A phenylalanine on one of the target's helices anchored an aromatic patch, shared with nearby tyrosines and a tryptophan, against which the third helix of a 66-residue minibinder lay. The target was a bacterial member of the peptidoglycan recognition protein family, possibly a single domain of it. All structures and outcomes here were computed, and none was measured in an experiment.

Target sequence: MSTRPELGSTLNLQIDHIPEGRPNRSGSPLRPEFITVHNTDNRGKTADAEAHSRFLKNTGYYVHNGSKRWVSWHYTVDHDSCVRHLPLNEVGWHAGSSLGNSSSIGIEICMNDALNQDMAFDRAQRLIACLCYDLGFDPKMVVKPHMHWSGKLCPSLLLTNGKLGAKWANFIVGIQGYLDDISDPVGV

Starting binder: MTPEEQFDRELDRLVREFRRAQAENNYSYEKSEEELRIIDEMEALYKKYHPDLDDETIKIMIHFII

Co-folded model of the target and the binder:
């Protein structure tokens, strides 16, 4: 059993927002209805949460079809840290669909080489449990894979042969376990 | 054809090859040697047409392509 502040303290959360005025800082209001889970698909040795924070603050786009495509999301999680890139009341451009972007918090889970992958997933589960507690969400109803919005094979490590299965189901069970373990004030 | 159009054409070809390789690997999260080779080619393509970008940035950009 943990209190909400105790569970949150285990996240090693760092707030490092994309500066206002950057093209990938939308400024559009978000009222979260869902939480979208991604994997970074980046096995680079240094591709941790801080590397993704540098990317978002200094670049924040990819190039396709002759144009910059601006991207942003709310959290990146690795095995020892969690970085928040956007306020939770602002839209991020991460889901590959207008509906997913305008209705969800975007969370990227690192896959960098030498990363303890179980610890990264566990930290993400703790983060999502905290969010579900704070927002009154049922994880089974609101936690969506990126695939849900766009059909992209993401989060890659939580799929089996390109489809949702036991890995995804077990990821949700772990979130629920942390959420159920959050103690309210005595008598709840 | 402009360098930008050349980049887009080559990238589209590599993405199609990557999708084929994914299917041949039964969409496993553990990438095959062919999938990894194609990712290396995408990185090289980015570096050729965008030499100002560092390797860390290119690797992150490729995530949004694949």
């Amino acid at each position: 059993m943990s209190t909400r502040p105790e569970l949150g303290s285990t996240l090693n959360l760092q707030i490092d927002h994309i500066p206002e005025g950057r093209p990938n800082r939308s400024g559009s209001p978000l009222r979260p209805e869902f939480i979208t889970v991604h994997n970074t698909d980046n096995r680079g040795k240094t591709a941790d949460a801080e590397a993704h924070s540098r990317f978002l603050k200094n670049t924040g786009y990819y190039v396709h079809n002759g144009s910059k495509r601006w991207v942003s999301w709310h959290y990146t999680v690795d095995h020892d840290s969690c970085v928040r890139h956007l306020p939770l009341n602002e839209v991020g451009w991460h889901a590959g669909s207008s509906l997913g972007n305008s209705s969800s918090i975007g969370i990227e889970i690192c896959m960098n080489d030498a990363l303890n992958q179980d610890m990264a997933f566990d930290r993400a589960q703790r983060l999502i449990a905290c969010l579900c507690y704070d927002l009154g969400f049922d994880p089974k109803m609101v936690v969506k894979p990126h695939m849900h919005w766009s059909g992209k094979l993401c989060p890659s490590l939580l799929l089996t042969n390109g489809k949702l299965g036991a890995k995804w189901a077990n990821f949700i069970v772990g979130i629920q376990g942390y959420l159920d373990d959050i103690s309210d004030p005595v008598g709840v | 054809m402009t360098p930008e159009e050349q980049f887009d054409r080559e990238l589209d070809r590599l993405v199609r090859e990557f999708r084929r390789a994914q299917a041949e690997n039964n969409y496993s999260y553990e990438k095959s040697e062919e999938e990894l080779r194609i990712i290396d080619e995408m990185e090289a393509l980015y570096k050729k047409y965008h030499p100002d970008l560092d390797d860390e940035t290119i690797k992150i950009m490729i995530h949004f392509i694949i």

That phenylalanine was target Phe55, touched by binder Thr57, Ile60, Met61 and Phe64. Each candidate was made from the incumbent, the best design up to that point, and compared with it.

## Candidate 1: Glu56Asn

Glu56Asn was predicted to weaken binding, and the starting design stayed. In helix 3, the glutamate had rested on target Ala51 and formed a salt bridge with target Arg54. The shorter, neutral asparagine only grazed the target, so the lost charge pairing was a likely cause.

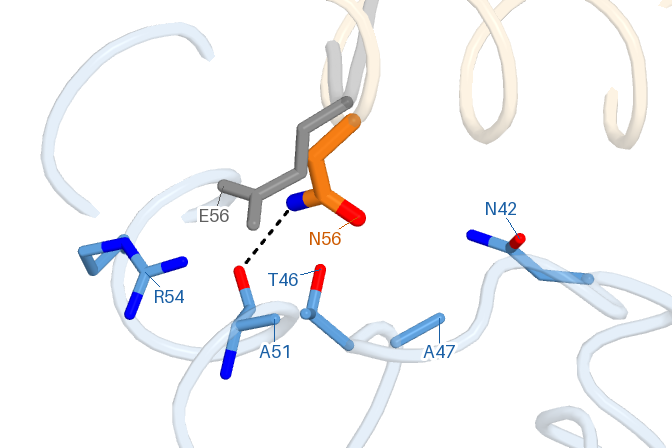
Glu56Asn near target Ala51 and Arg54, with the old side chain gray, the new one orange and target residues blue. Here and below, any dashes link polar atoms that lie close in one sampled model; the text counts only contacts that most of the models share.

## Candidate 2: His63Tyr

With His63Tyr, the design was predicted to bind more weakly and was set aside. This helix 3 histidine had hydrogen-bonded to target Glu108 and the backbone of target Thr40. Tyrosine gave up both bonds and lay against target Asp41 and Asn42, perhaps because its larger ring fitted this polar corner poorly.

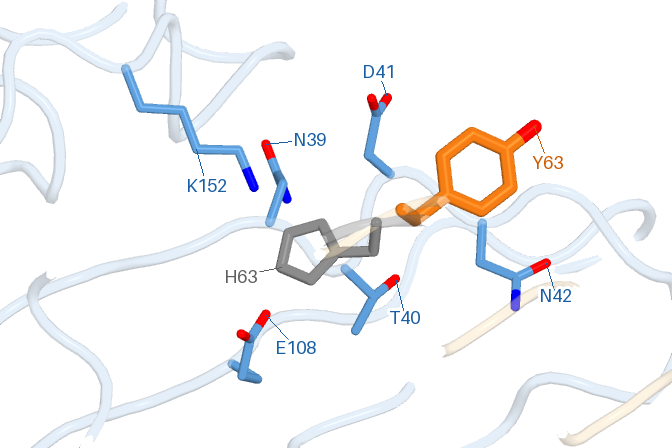
His63Tyr beside target Thr40, Asp41, Asn42 and Glu108.

## Candidate 3: His63Ala

His63Ala was predicted to strengthen binding greatly, and this candidate became the incumbent. Alanine also gave up the histidine's side-chain hydrogen bonds, but it touched target Asp41 and kept the backbone hydrogen bond to target Lys152. The contacts alone did not explain the gain. Possibly, fitting a bulky polar ring here and stripping away its water had cost more than its bonds repaid; alanine also favors a helix.

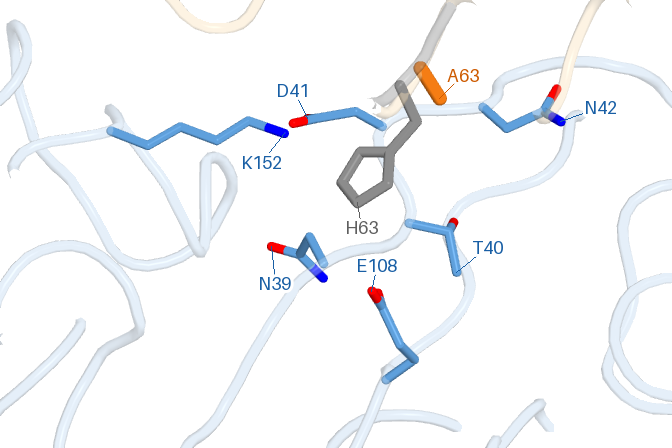
His63Ala with target Thr40, Asp41, Glu108 and Lys152.

## Candidate 4: Asn26Gly/Thr57Val

Weaker binding was predicted for Asn26Gly/Thr57Val, which was dropped. Binder loop position 26 only brushed target Asn161 before and after, and valine met target Phe55 and Thr59 as threonine had. A looser loop or the missing hydroxyl could have mattered, but the contacts singled out neither mutation.

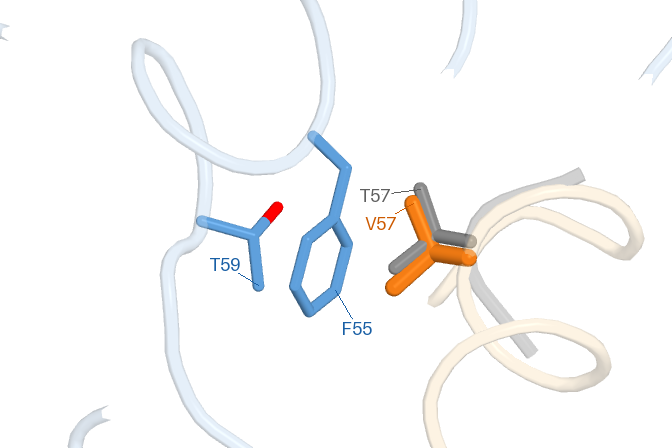
Thr57Val against target Phe55 and Thr59.

## Candidate 5: Leu11Ile/Phe64Arg

Leu11Ile/Phe64Arg was predicted to weaken binding, so the incumbent stood. Binder Phe64 had nestled among target Phe55, Tyr62, Val71 and Trp73. Arginine gained a salt bridge to target Glu108 but left Phe55 and Val71, plausibly a poor trade on a largely nonpolar surface. In helix 1, isoleucine lost the leucine's contact with target His64, so either mutation could have contributed.

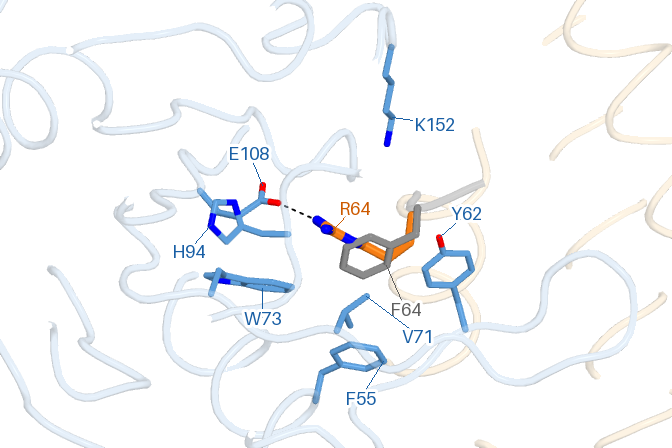
Phe64Arg among target Phe55, Tyr62, Val71, Trp73 and Glu108.

## Candidate 6: Lys59Tyr

The Lys59Tyr candidate was predicted to bind more weakly and was not kept. The helix 3 lysine had skimmed target Asn42 and Gly44, and tyrosine skimmed only Asn42. Elsewhere, binder Tyr46 lost its hydrogen bond to the backbone of target Val63, but the local contacts offered little explanation.

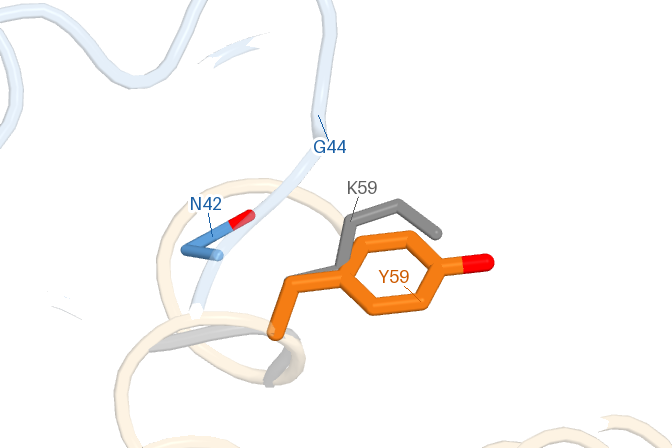
Lys59Tyr near target Asn42 and Gly44.

## Candidate 7: Asn26Asp/Ile65Val

Asn26Asp/Ile65Val left predicted binding about the same, and the incumbent remained. Aspartate made a backbone hydrogen bond with target Asn161, while valine, near the end of helix 3, preserved the isoleucine's contact with target Tyr62. Both mutations may have been tolerated, or their effects may have cancelled.

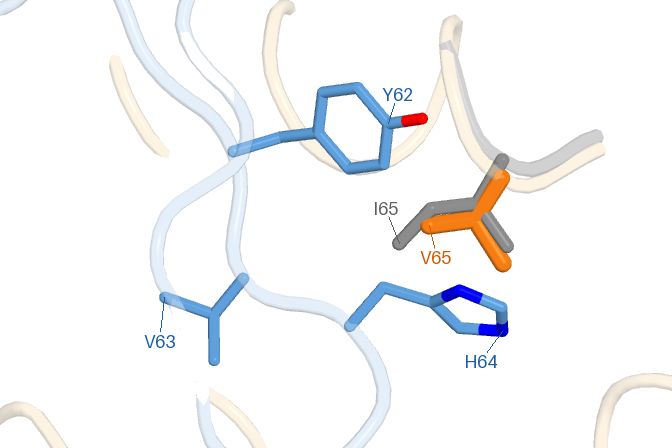
Ile65Val alongside target Tyr62, Val63 and His64.

## Candidate 8: Ile60Val

Ile60Val was predicted to weaken binding and was discarded. Both side chains sat against target His52 and Phe55, but valine, shorter by a carbon, probably filled the space less completely. A residue can keep all its neighbors and still bury less nonpolar surface.

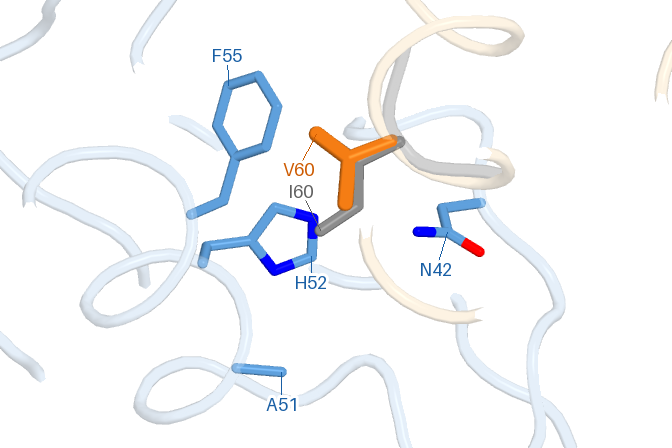
Ile60Val facing target His52 and Phe55.

## Candidate 9: Met61Pro

With Met61Pro, the design was predicted to bind far more weakly, and methionine was retained. It had reached across target Phe55, Tyr61 and Tyr62, whereas the proline variant could not be placed reliably on the target. Proline lacks the backbone amide hydrogen that a helix needs, so it may have distorted helix 3 besides removing that packing.

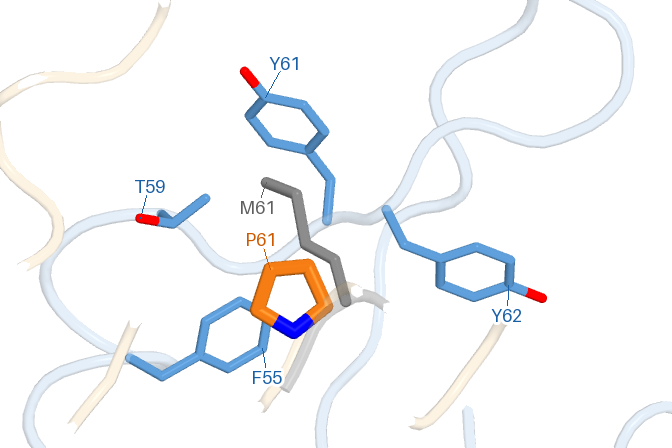
Met61Pro with target Phe55, Tyr61 and Tyr62.

## Candidate 10: Leu11Phe/Asn26Ala

Little change in binding was predicted for Leu11Phe/Asn26Ala, and neither mutation was carried forward. Phenylalanine exchanged the leucine's contact with target His64 for a glancing one with Val63, and alanine lost the faint touch on target Asn161. Binder Ile65 picked up His64, which may have compensated.

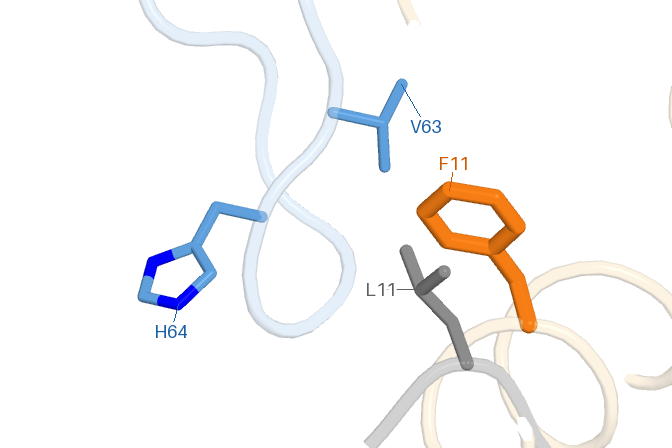
Leu11Phe near target Val63 and His64.

## Candidate 11: Met61Ser

Met61Ser was predicted to weaken binding sharply, leaving the incumbent in place. Small, polar serine still touched target Tyr62 but reached neither Phe55 nor Tyr61, and binder Phe64 also came away from Phe55. Together with the proline result, this suggested that the aromatic patch needed a long nonpolar side chain here.

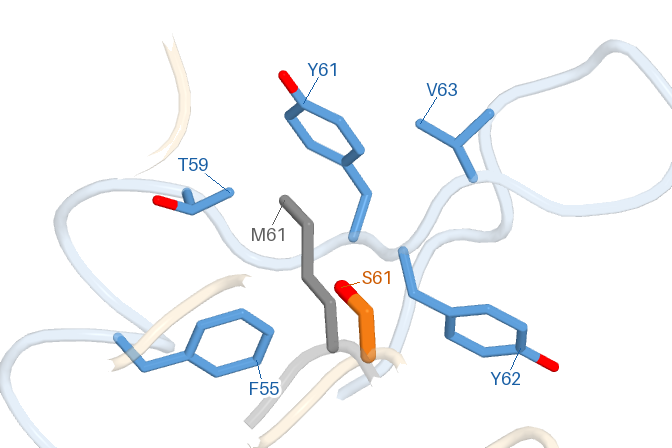
Met61Ser opposite target Phe55, Tyr61 and Tyr62.

## Candidate 12: Tyr27Asn/Phe64Leu

The Tyr27Asn/Phe64Leu candidate was predicted to bind more tightly and took over as incumbent, with Ala63 retained. In the binder loop, Asn27 stayed on target Leu153, left Asn161 and formed a backbone-to-backbone hydrogen bond with Gly162. Binder Leu64 kept target Phe55, Tyr62 and Trp73, lost Val71 and added a backbone hydrogen bond to Lys152. Binder Gln22 also reached Leu153. The smaller side chains may have let the backbone settle closer, though neither mutation was tested alone.

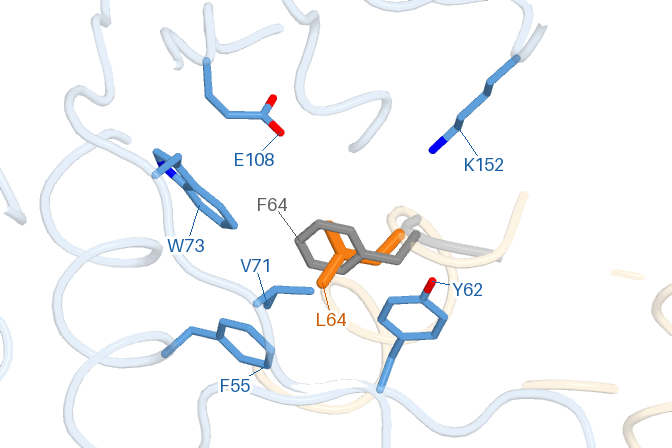
Phe64Leu among target Phe55, Tyr62, Trp73 and Lys152.

## Candidate 13: Phe7Met

Phe7Met made no appreciable difference to predicted binding and was not adopted. Methionine lost the phenylalanine's contact with target Val63, while neighboring binder Asp8 gained a hydrogen bond to the backbone of target Asn65. This helix 1 contact appeared dispensable or easily offset.

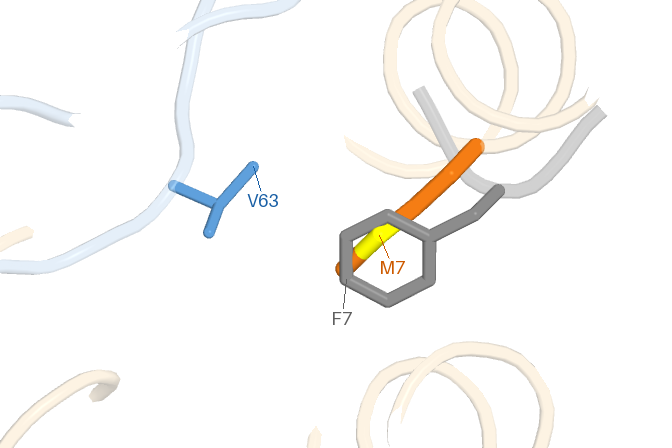
Phe7Met near target Val63.

## Candidate 14: Tyr29Leu/Ala63Arg

Much weaker binding was predicted for Tyr29Leu/Ala63Arg, and the pair was rejected. In the binder loop, leucine touched target Ser156 and Leu157 as tyrosine had. Arginine lay against target Asp41 and Asn42 and hydrogen-bonded to the Asp41 backbone, so added contacts did not guarantee a better prediction. Crowding at position 63 would fit the earlier preference for alanine over histidine and tyrosine, but Tyr29Leu could have shared the blame.

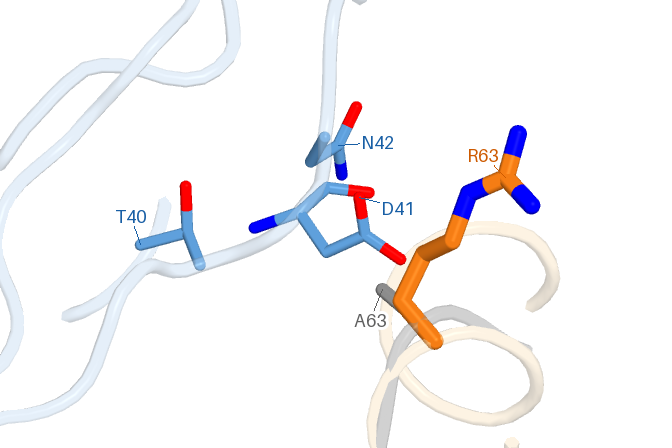
Ala63Arg beside target Thr40, Asp41 and Asn42.

## Candidate 15: Glu56Asp/Thr57Leu

Glu56Asp/Thr57Leu was predicted to weaken binding greatly, and the incumbent held. Aspartate kept the negative charge yet lost both target Ala51 and the salt bridge to Arg54, presumably for lack of reach. Leucine stayed on target Phe55 but lost Thr59. The broken salt bridge echoed Glu56Asn, although the two mutations here could not be separated.

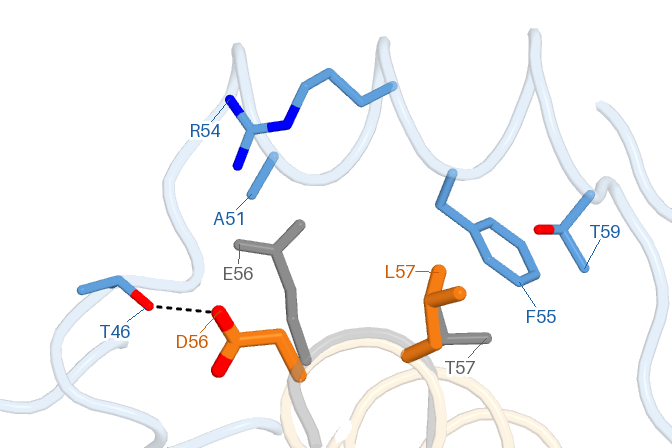
Glu56Asp/Thr57Leu with target Ala51, Arg54, Phe55 and Thr59.

## Candidate 16: Ile65Leu

With Ile65Leu, the design was predicted to bind more tightly and became the incumbent. Leucine kept target Tyr62 and also reached His64, although binder Phe7 lost touch with target Val63. Moving the side-chain branch away from the backbone probably suited both the target strand and the binder helix.

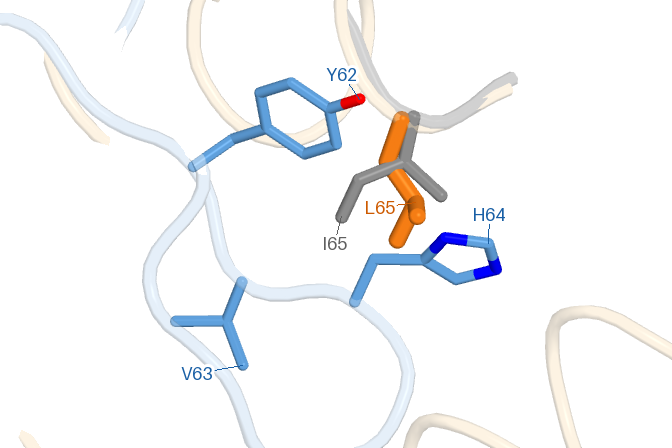
Ile65Leu alongside target Tyr62, Val63 and His64.

## Candidate 17: Leu11Val/Leu64Phe

Leu11Val/Leu64Phe was predicted to weaken binding, so both leucines stayed. Valine no longer reached target Val63. Phenylalanine regained target Val71 but lost the backbone hydrogen bond to Lys152, and binder Met61 slipped off target Phe55. This was consistent with leucine fitting position 64 better, though again a second mutation clouded the comparison.

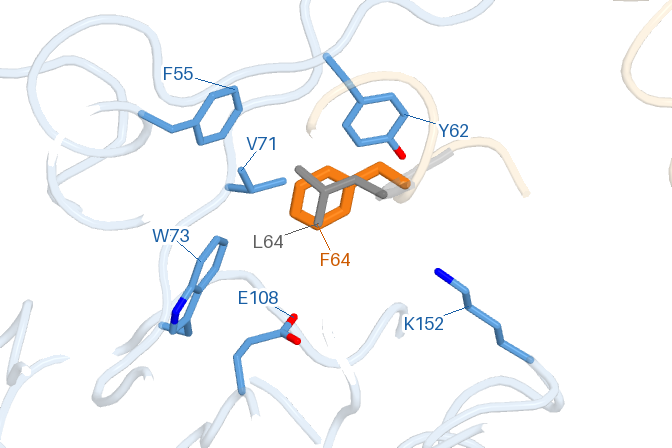
Leu64Phe among target Phe55, Tyr62, Val71, Trp73 and Lys152.

## What the target wanted

The best design overall was candidate 16, carrying Tyr27Asn/His63Ala/Phe64Leu/Ile65Leu. It was predicted to bind far more tightly than the starting design, with a confidently modelled interface.

Final binder: MTPEEQFDRELDRLVREFRRAQAENNNSYEKSEEELRIIDEMEALYKKYHPDLDDETIKIMIALLI

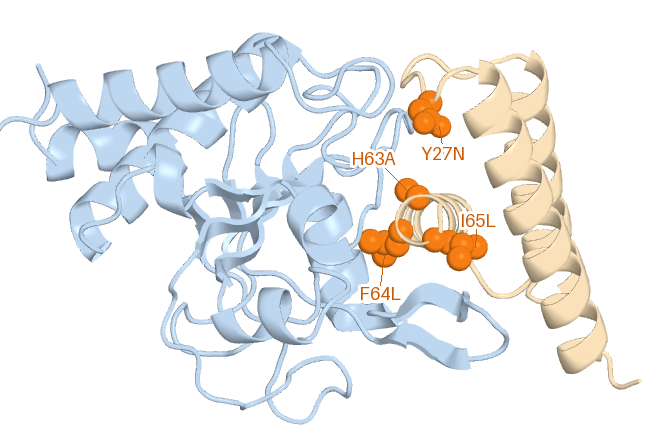
The final complex, with the target pale blue, the binder pale orange and the side chains that differ from the start as orange spheres.

The predictions favored a binder whose third helix presented a nonpolar face to the aromatic patch around target Phe55, Tyr62 and Trp73. That meant isoleucine over valine at binder position 60, a long methionine at 61, leucine at 65 and, less certainly, leucine at 64. Beside this face, they favored a small alanine at 63 and a glutamate at 56, long enough to pair with target Arg54. Binder Thr57, Asn27 and Tyr29 added contacts, but those positions were never varied alone.

The predictions argued against bulk at binder position 63, proline or serine at 61, and shortening at 56 or 60; a paired mutation also cast doubt on a positive charge at 64. Close nonpolar fit and backbone hydrogen bonds to target Lys152 and Gly162 marked the favored design, while extra polar contacts from large side chains brought no predicted gain.